Interviewer: How does a small helical protein grip a surface that mixes charged, polar and greasy side chains? That is the problem posed by this site on a chemosensory protein from Blattodea.

The target sequence is: MQLAICFCLLLVVWVRGEKELLKRYEYLNLDSILKNPRSLNNYINCVLGRGVCTPQGLDLKDNIPLALRTSCTDCSELQKKFIRKSSKFIITHRPEDWELIVQKYDPKGVYREGFYKFLDSD

The starting minibinder is: SLPMILGALKERKAYLQREKDKTDAALDKAEGDGDKDAQRKGYAKYDEVLEQQLLTQFLMDLTREAMAQ

This is the structural model for those sequences.
Amino acid sequence: MQLAICFCLLLVVWVRGEKELLKRYEYLNLDSILKNPRSLNNYINCVLGRGVCTPQGLDLKDNIPLALRTSCTDCSELQKKFIRKSSKFIITHRPEDWELIVQKYDPKGVYREGFYKFLDSD
Amino acid sequence: SLPMILGALKERKAYLQREKDKTDAALDKAEGDGDKDAQRKGYAKYDEVLEQQLLTQFLMDLTREAMAQ
């Protein structure tokens, strides 16, 4: 009985440690893409219809309309964190590309205020 | 051992840099040729190599942290 409790506690520590490592890895992975001009340019061009799409680029492109229109209300907390980080990065470092993306997916600006409030909320 | 693991990770890091350089060259060629299929394959490979470089560096950092304890 005491040994089984010890094993369960060790398993919980292992699972929690893996979750922390996975979160650290996923956050660094997004950062490496954003800071790589060739990769970022290709994703932006895919989304804008100006270049080839990888499978990952197609997934991104397919999800932009929903995230923009809903201000990410259906997103998981991890998805919200990633979308905020990527959007703020593009707004800051690629503002002309950001405006082209918004013009393509929200040409009348109907969702702009709600989406920007989402970006500014933690 | 942790030093042997770190050494293997350093060799993989060097290998992955050579793979990235090859992929950059292949993309330069595909873009110059206007070959959309080669571009698509090249960008998919580029992102795979980038992810493997990140994972390798992440594991190197963890190994060094463990060796420092």

Designer: It must pair charges and hydrogen bonds while covering nonpolar patches. Initially, acidic residues on binder helix 1 meet target Arg38, while helix 2 runs from target Val52 past Tyr25 to Leu21. All structures and binding changes here are computed, not measured.

Interviewer: What does L54F do to the binder?

Designer: It is predicted to bind better and becomes the baseline. On helix 2, Phe54 rests against target Tyr25, Leu28 and Asn29, as the leucine does. The ring may cover this partly hydrophobic patch more fully.

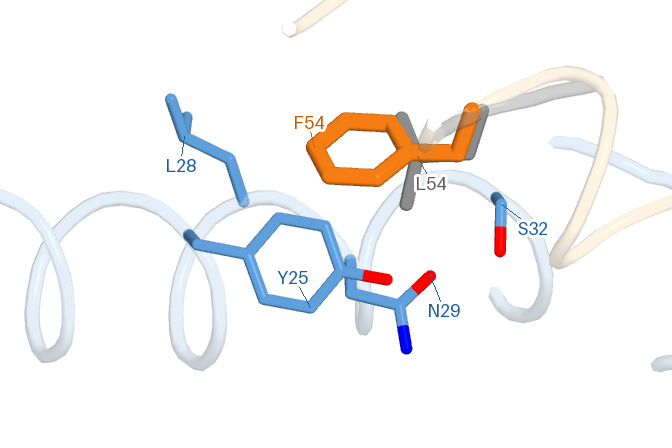
L54F near target Tyr25, Leu28 and Asn29, with the old side chain gray, the new orange and target residues blue. These views use one predicted model apiece and draw its polar contacts as dashes; the text follows the consensus of the predictions, so the two can differ.

Interviewer: And L27T, R40L and F54I together?

Designer: That variant is expected to be a far weaker binder and is dropped. In the baseline, Leu27 on helix 1 leans on target Arg38, Arg40 on helix 2 grazes the target's Val52 loop, and Phe54 covers the Tyr25 patch. The variant cannot be placed reliably, so the cause is unclear.

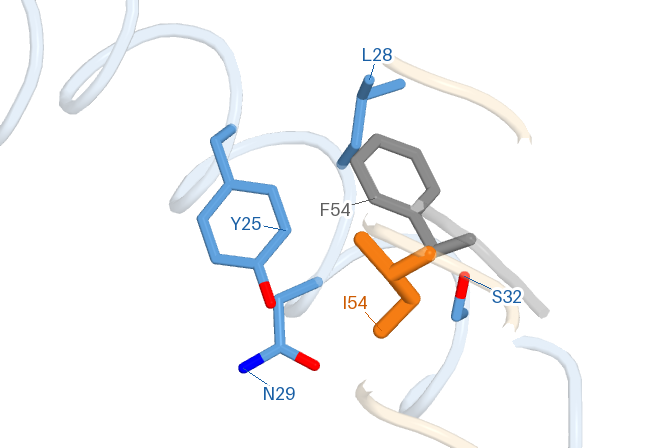
F54I near target Tyr25, Leu28 and Asn29.

Interviewer: What about L27F, Y43F and L62P?

Designer: The calculation disfavors them. Binder Phe27 reaches target Asn42 as well as Arg38, but binder Phe43, on helix 2, trades Arg38 and Val52 for target Tyr43 and Thr54. Pro62 loses target Leu21 and may distort the end of helix 2. Binder Asp24 also loses its backbone hydrogen bond to Arg38.

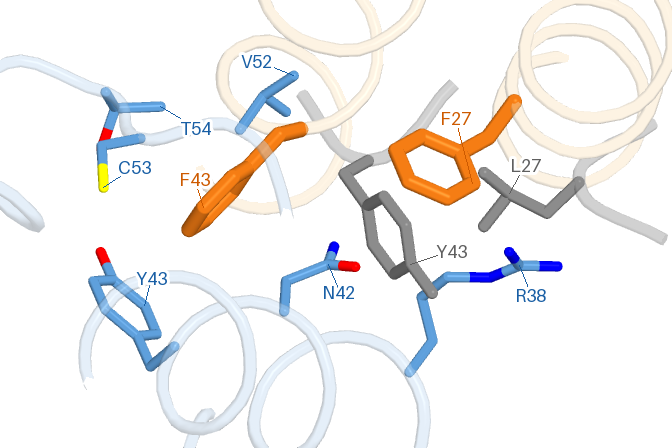
Y43F and L27F near target Arg38, Asn42, Tyr43 and Val52.

Interviewer: How do D28N and L50M fare?

Designer: They are computed to be unfavorable. Met50 on helix 2 adds target Ile33 and Ser39 to the leucine's Asn36 contact, but Asn28 on helix 1 reduces a salt bridge with target Arg38 to a hydrogen bond. The lost charge may outweigh the extra packing.

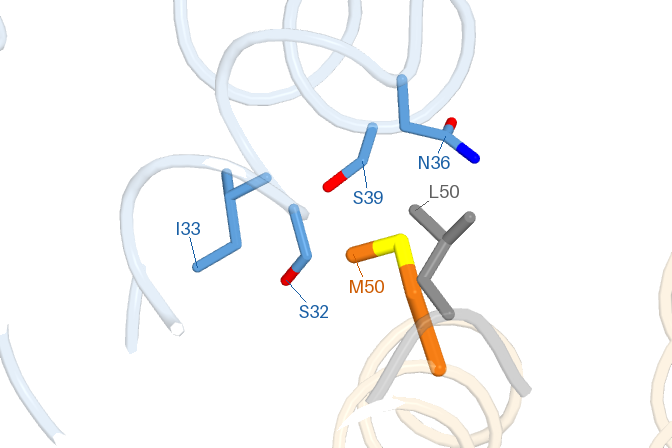
L50M near target Ile33, Asn36 and Ser39.

Interviewer: Take Y46L with D47N.

Designer: This pair is predicted to bind better and joins the baseline. Midway along helix 2, Leu46 gives up the tyrosine's hydrogen bond and packing with target Asn36 but stays against Arg38 and Ser39. Asn47 keeps the hydrogen bonds to target Ser39 and Tyr43 and adds contact with Ile33. A neutral amide may be easier to bury than a carboxylate, though either mutation could be responsible.

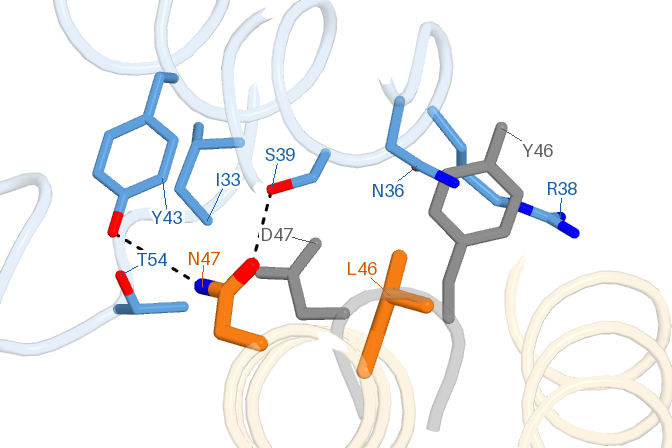
D47N and Y46L near target Ile33, Arg38, Ser39 and Tyr43.

Interviewer: What happens with L59M and L62A?

Designer: Predicted binding is about the same, so the baseline stays. In this baseline's model, the two leucines, late in helix 2, touch target Leu9 and Val12. Neither replacement holds a steady contact, suggesting that those interactions contribute little.

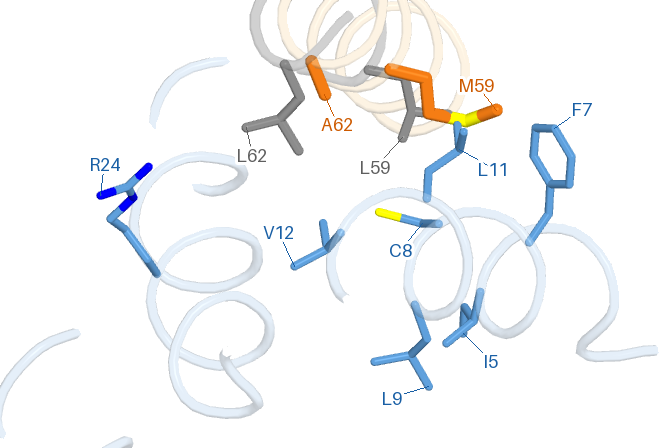
L59M and L62A near target Leu9 and Val12.

Interviewer: And L2I, D24N and L46Q?

Designer: The variant is expected to be a weaker binder. Position 2, at the start of helix 1, has no lasting target contact either way. Binder Asn24 still hydrogen-bonds to target Arg38 but cannot form the salt bridge, and polar Gln46 only brushes the Arg38 and Ser39 surface that leucine covers. Either loss could matter.

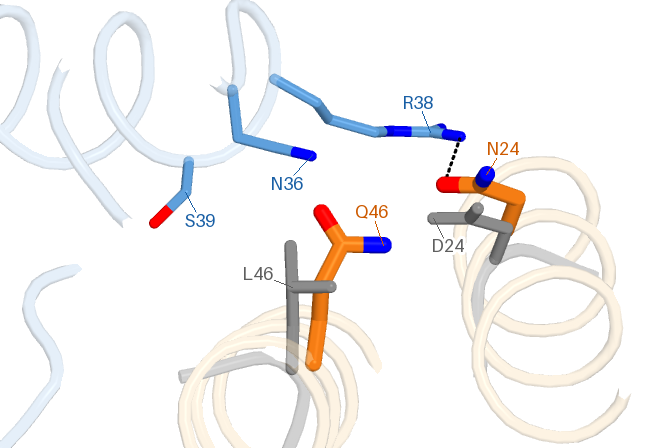
L46Q and D24N near target Asn36, Arg38 and Ser39.

Interviewer: What does A8G do?

Designer: It is computed to be roughly neutral and is not kept. Ala8 on helix 1 only skims target Met1, and glycine makes no steady contact, so there seems little to lose.

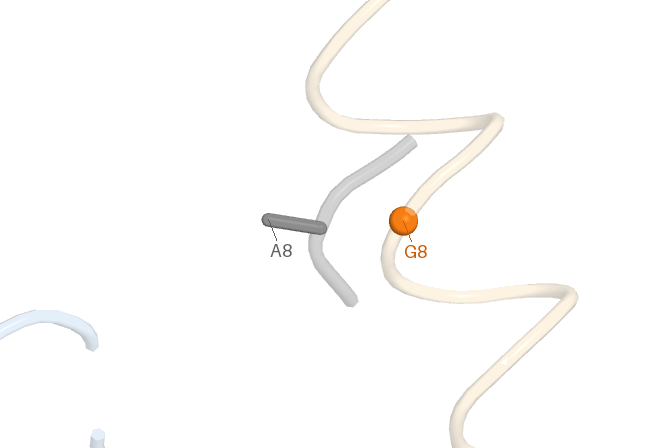
A8G, with no target residue close enough to be drawn.

Interviewer: How about E51G, L55R and F58L?

Designer: The calculation favors them, and all three carry forward on helix 2. Glu51 only grazes target Tyr25, Asn29 and Ser32 in the baseline, whereas Gly51 makes a backbone hydrogen bond to Tyr25. Arg55 keeps the leucine's contact with that ring, while Leu58 loses the phenylalanine's hold on target Arg24 and Tyr25. Removing the glutamate may let Tyr25 approach the backbone, but no mutation is tested alone.

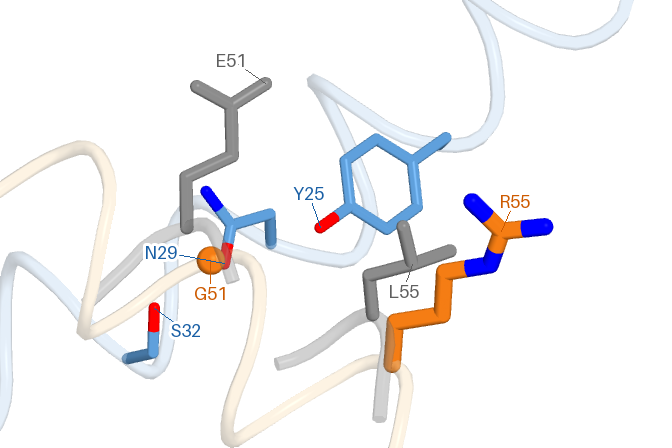
E51G and L55R near target Tyr25, Asn29 and Ser32.

Interviewer: What comes of D24I with L46W?

Designer: It is predicted to bind far worse, and no trustworthy pose emerges. Isoleucine cannot reproduce binder Asp24's salt bridge to target Arg38, and tryptophan may crowd the spot Leu46 fills beside that arginine. Both explanations are inferences.

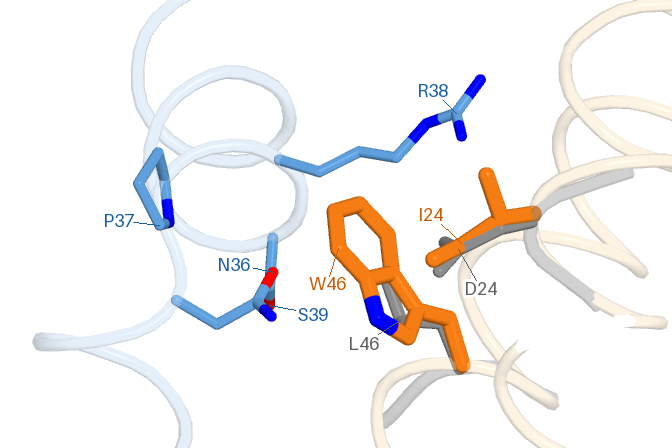
L46W and D24I overlaid on the baseline pose, near target Asn36, Arg38 and Ser39.

Interviewer: And F54V with R55S?

Designer: This variant is expected to be a stronger binder and becomes the baseline. Val54 retains target Tyr25, Leu28 and Asn29, Ser55 still touches Tyr25, and binder Leu58 and Leu62 gain contact with target Leu21. Smaller side chains may let helix 2 settle closer. Since phenylalanine is favored over leucine earlier, the preferred size at 54 probably depends on its neighbors.

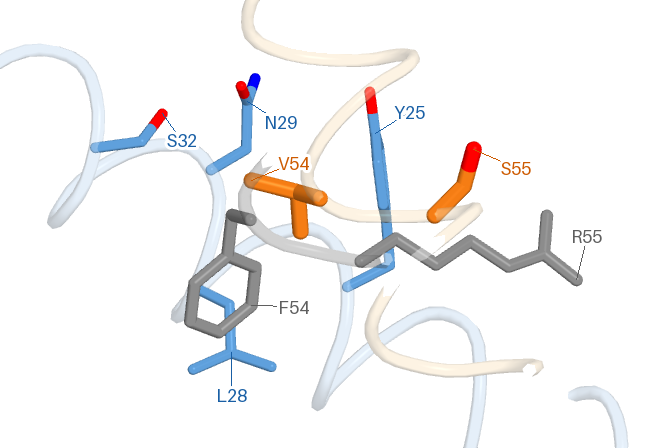
F54V and R55S near target Tyr25, Leu28 and Asn29.

Interviewer: Consider D28Q and L46F.

Designer: Together they are computed to be unfavorable. Binder Phe46 adds target Asn36 to its contacts, but Gln28 loses the salt bridge and hardly reaches target Arg38. Binder Asp24's backbone hydrogen bond to Arg38 and Asn47's bond to target Tyr43 also disappear, suggesting a disturbed polar network.

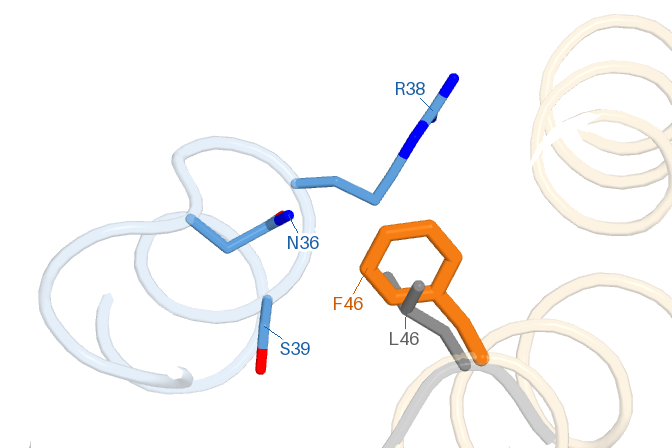
L46F near target Asn36, Arg38 and Ser39.

Interviewer: What about L27K and L46M?

Designer: The calculation strongly disfavors them and gives no dependable placement. Both baseline leucines lie against target Arg38. Lysine might repel it, and flexible methionine might fit less snugly, but their effects cannot be separated.

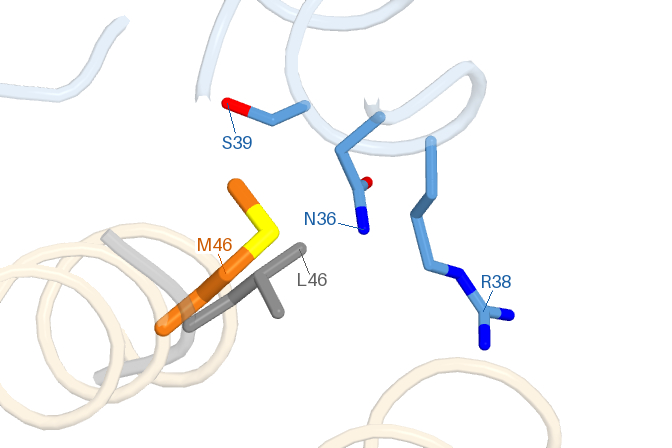
L46M overlaid on the baseline pose, near target Asn36, Arg38 and Ser39.

Interviewer: How does K36A fare?

Designer: Predicted binding is essentially unchanged, and the lysine stays. Early in helix 2, Lys36 lies against target Val52, which alanine only just reaches. That edge contact appears dispensable.

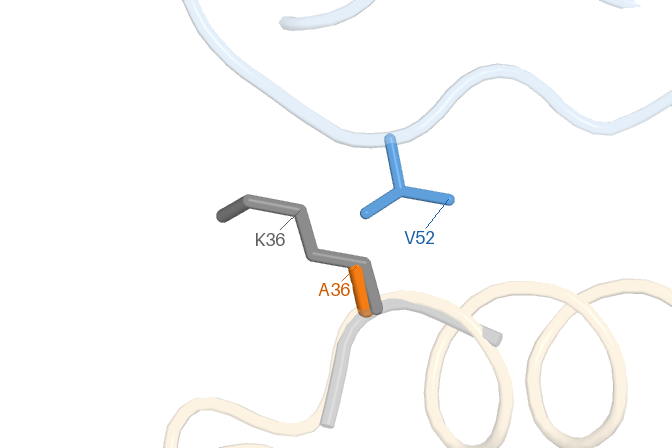
K36A near target Val52.

Interviewer: And D28N, Y43K and L62Y?

Designer: This variant is predicted to bind far worse, with its pose unresolved. It removes Asp28's charge pairing with target Arg38 and replaces Leu62, which touches target Leu21. It also swaps the binder's Tyr43 ring, which spans target Arg38, Asn42 and Val52, for a positive charge. Less attraction and new repulsion at the arginine could plausibly compound.

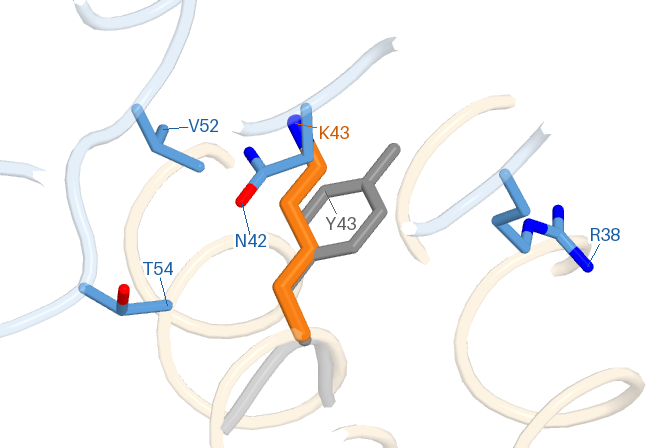
Y43K overlaid on the baseline pose, near target Arg38, Asn42 and Val52.

Interviewer: What do L46G and L62Y do?

Designer: They are disfavored by the calculation. Binder Gly46 loses target Arg38 and Ser39, and Tyr62 loses target Leu21. Glycine probably leaves a gap and may loosen the helix, though the tyrosine could share the blame.

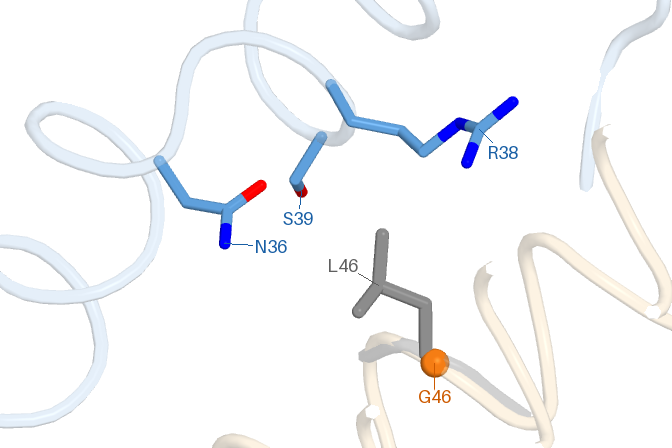
L46G near target Asn36, Arg38 and Ser39.

Interviewer: Which design comes out best overall?

Designer: The one carrying Y46L, D47N, E51G, L54V, L55S and F58L relative to the start. It is predicted to bind far better than the starting design, with a confidently modelled interface.

Its sequence is: SLPMILGALKERKAYLQREKDKTDAALDKAEGDGDKDAQRKGYAKLNEVLGQQVSTQLLMDLTREAMAQ

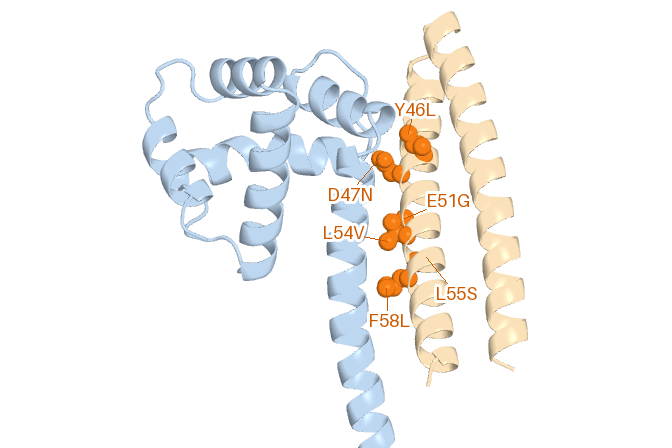
The final complex, with the target pale blue, the binder pale orange and side chains that differ from the start as orange spheres.

Interviewer: So what does this target want from a binder?

Designer: The predictions favor surrounding target Arg38 with acids at binder positions 24, 28 and 31, alongside Leu27, Tyr43 and Leu46 for packing. Position 31 is never varied, so its support is structural only. Binder Asn47 suits the hydroxyls of target Ser39 and Tyr43, and Leu50 covers target Asn36.

Around target Tyr25, they favor a compact set: Gly51 with its backbone hydrogen bond, nonpolar Val54 and small Ser55, with Leu58 and Leu62 reaching target Leu21. Binder positions 8, 36 and 59 look tolerant.

The predictions argue against neutralizing the acids, putting lysine near Arg38, or replacing Leu46 with something bulkier, more polar or much smaller. Those lessons come from combined mutations, so they describe the pattern more securely than any single position.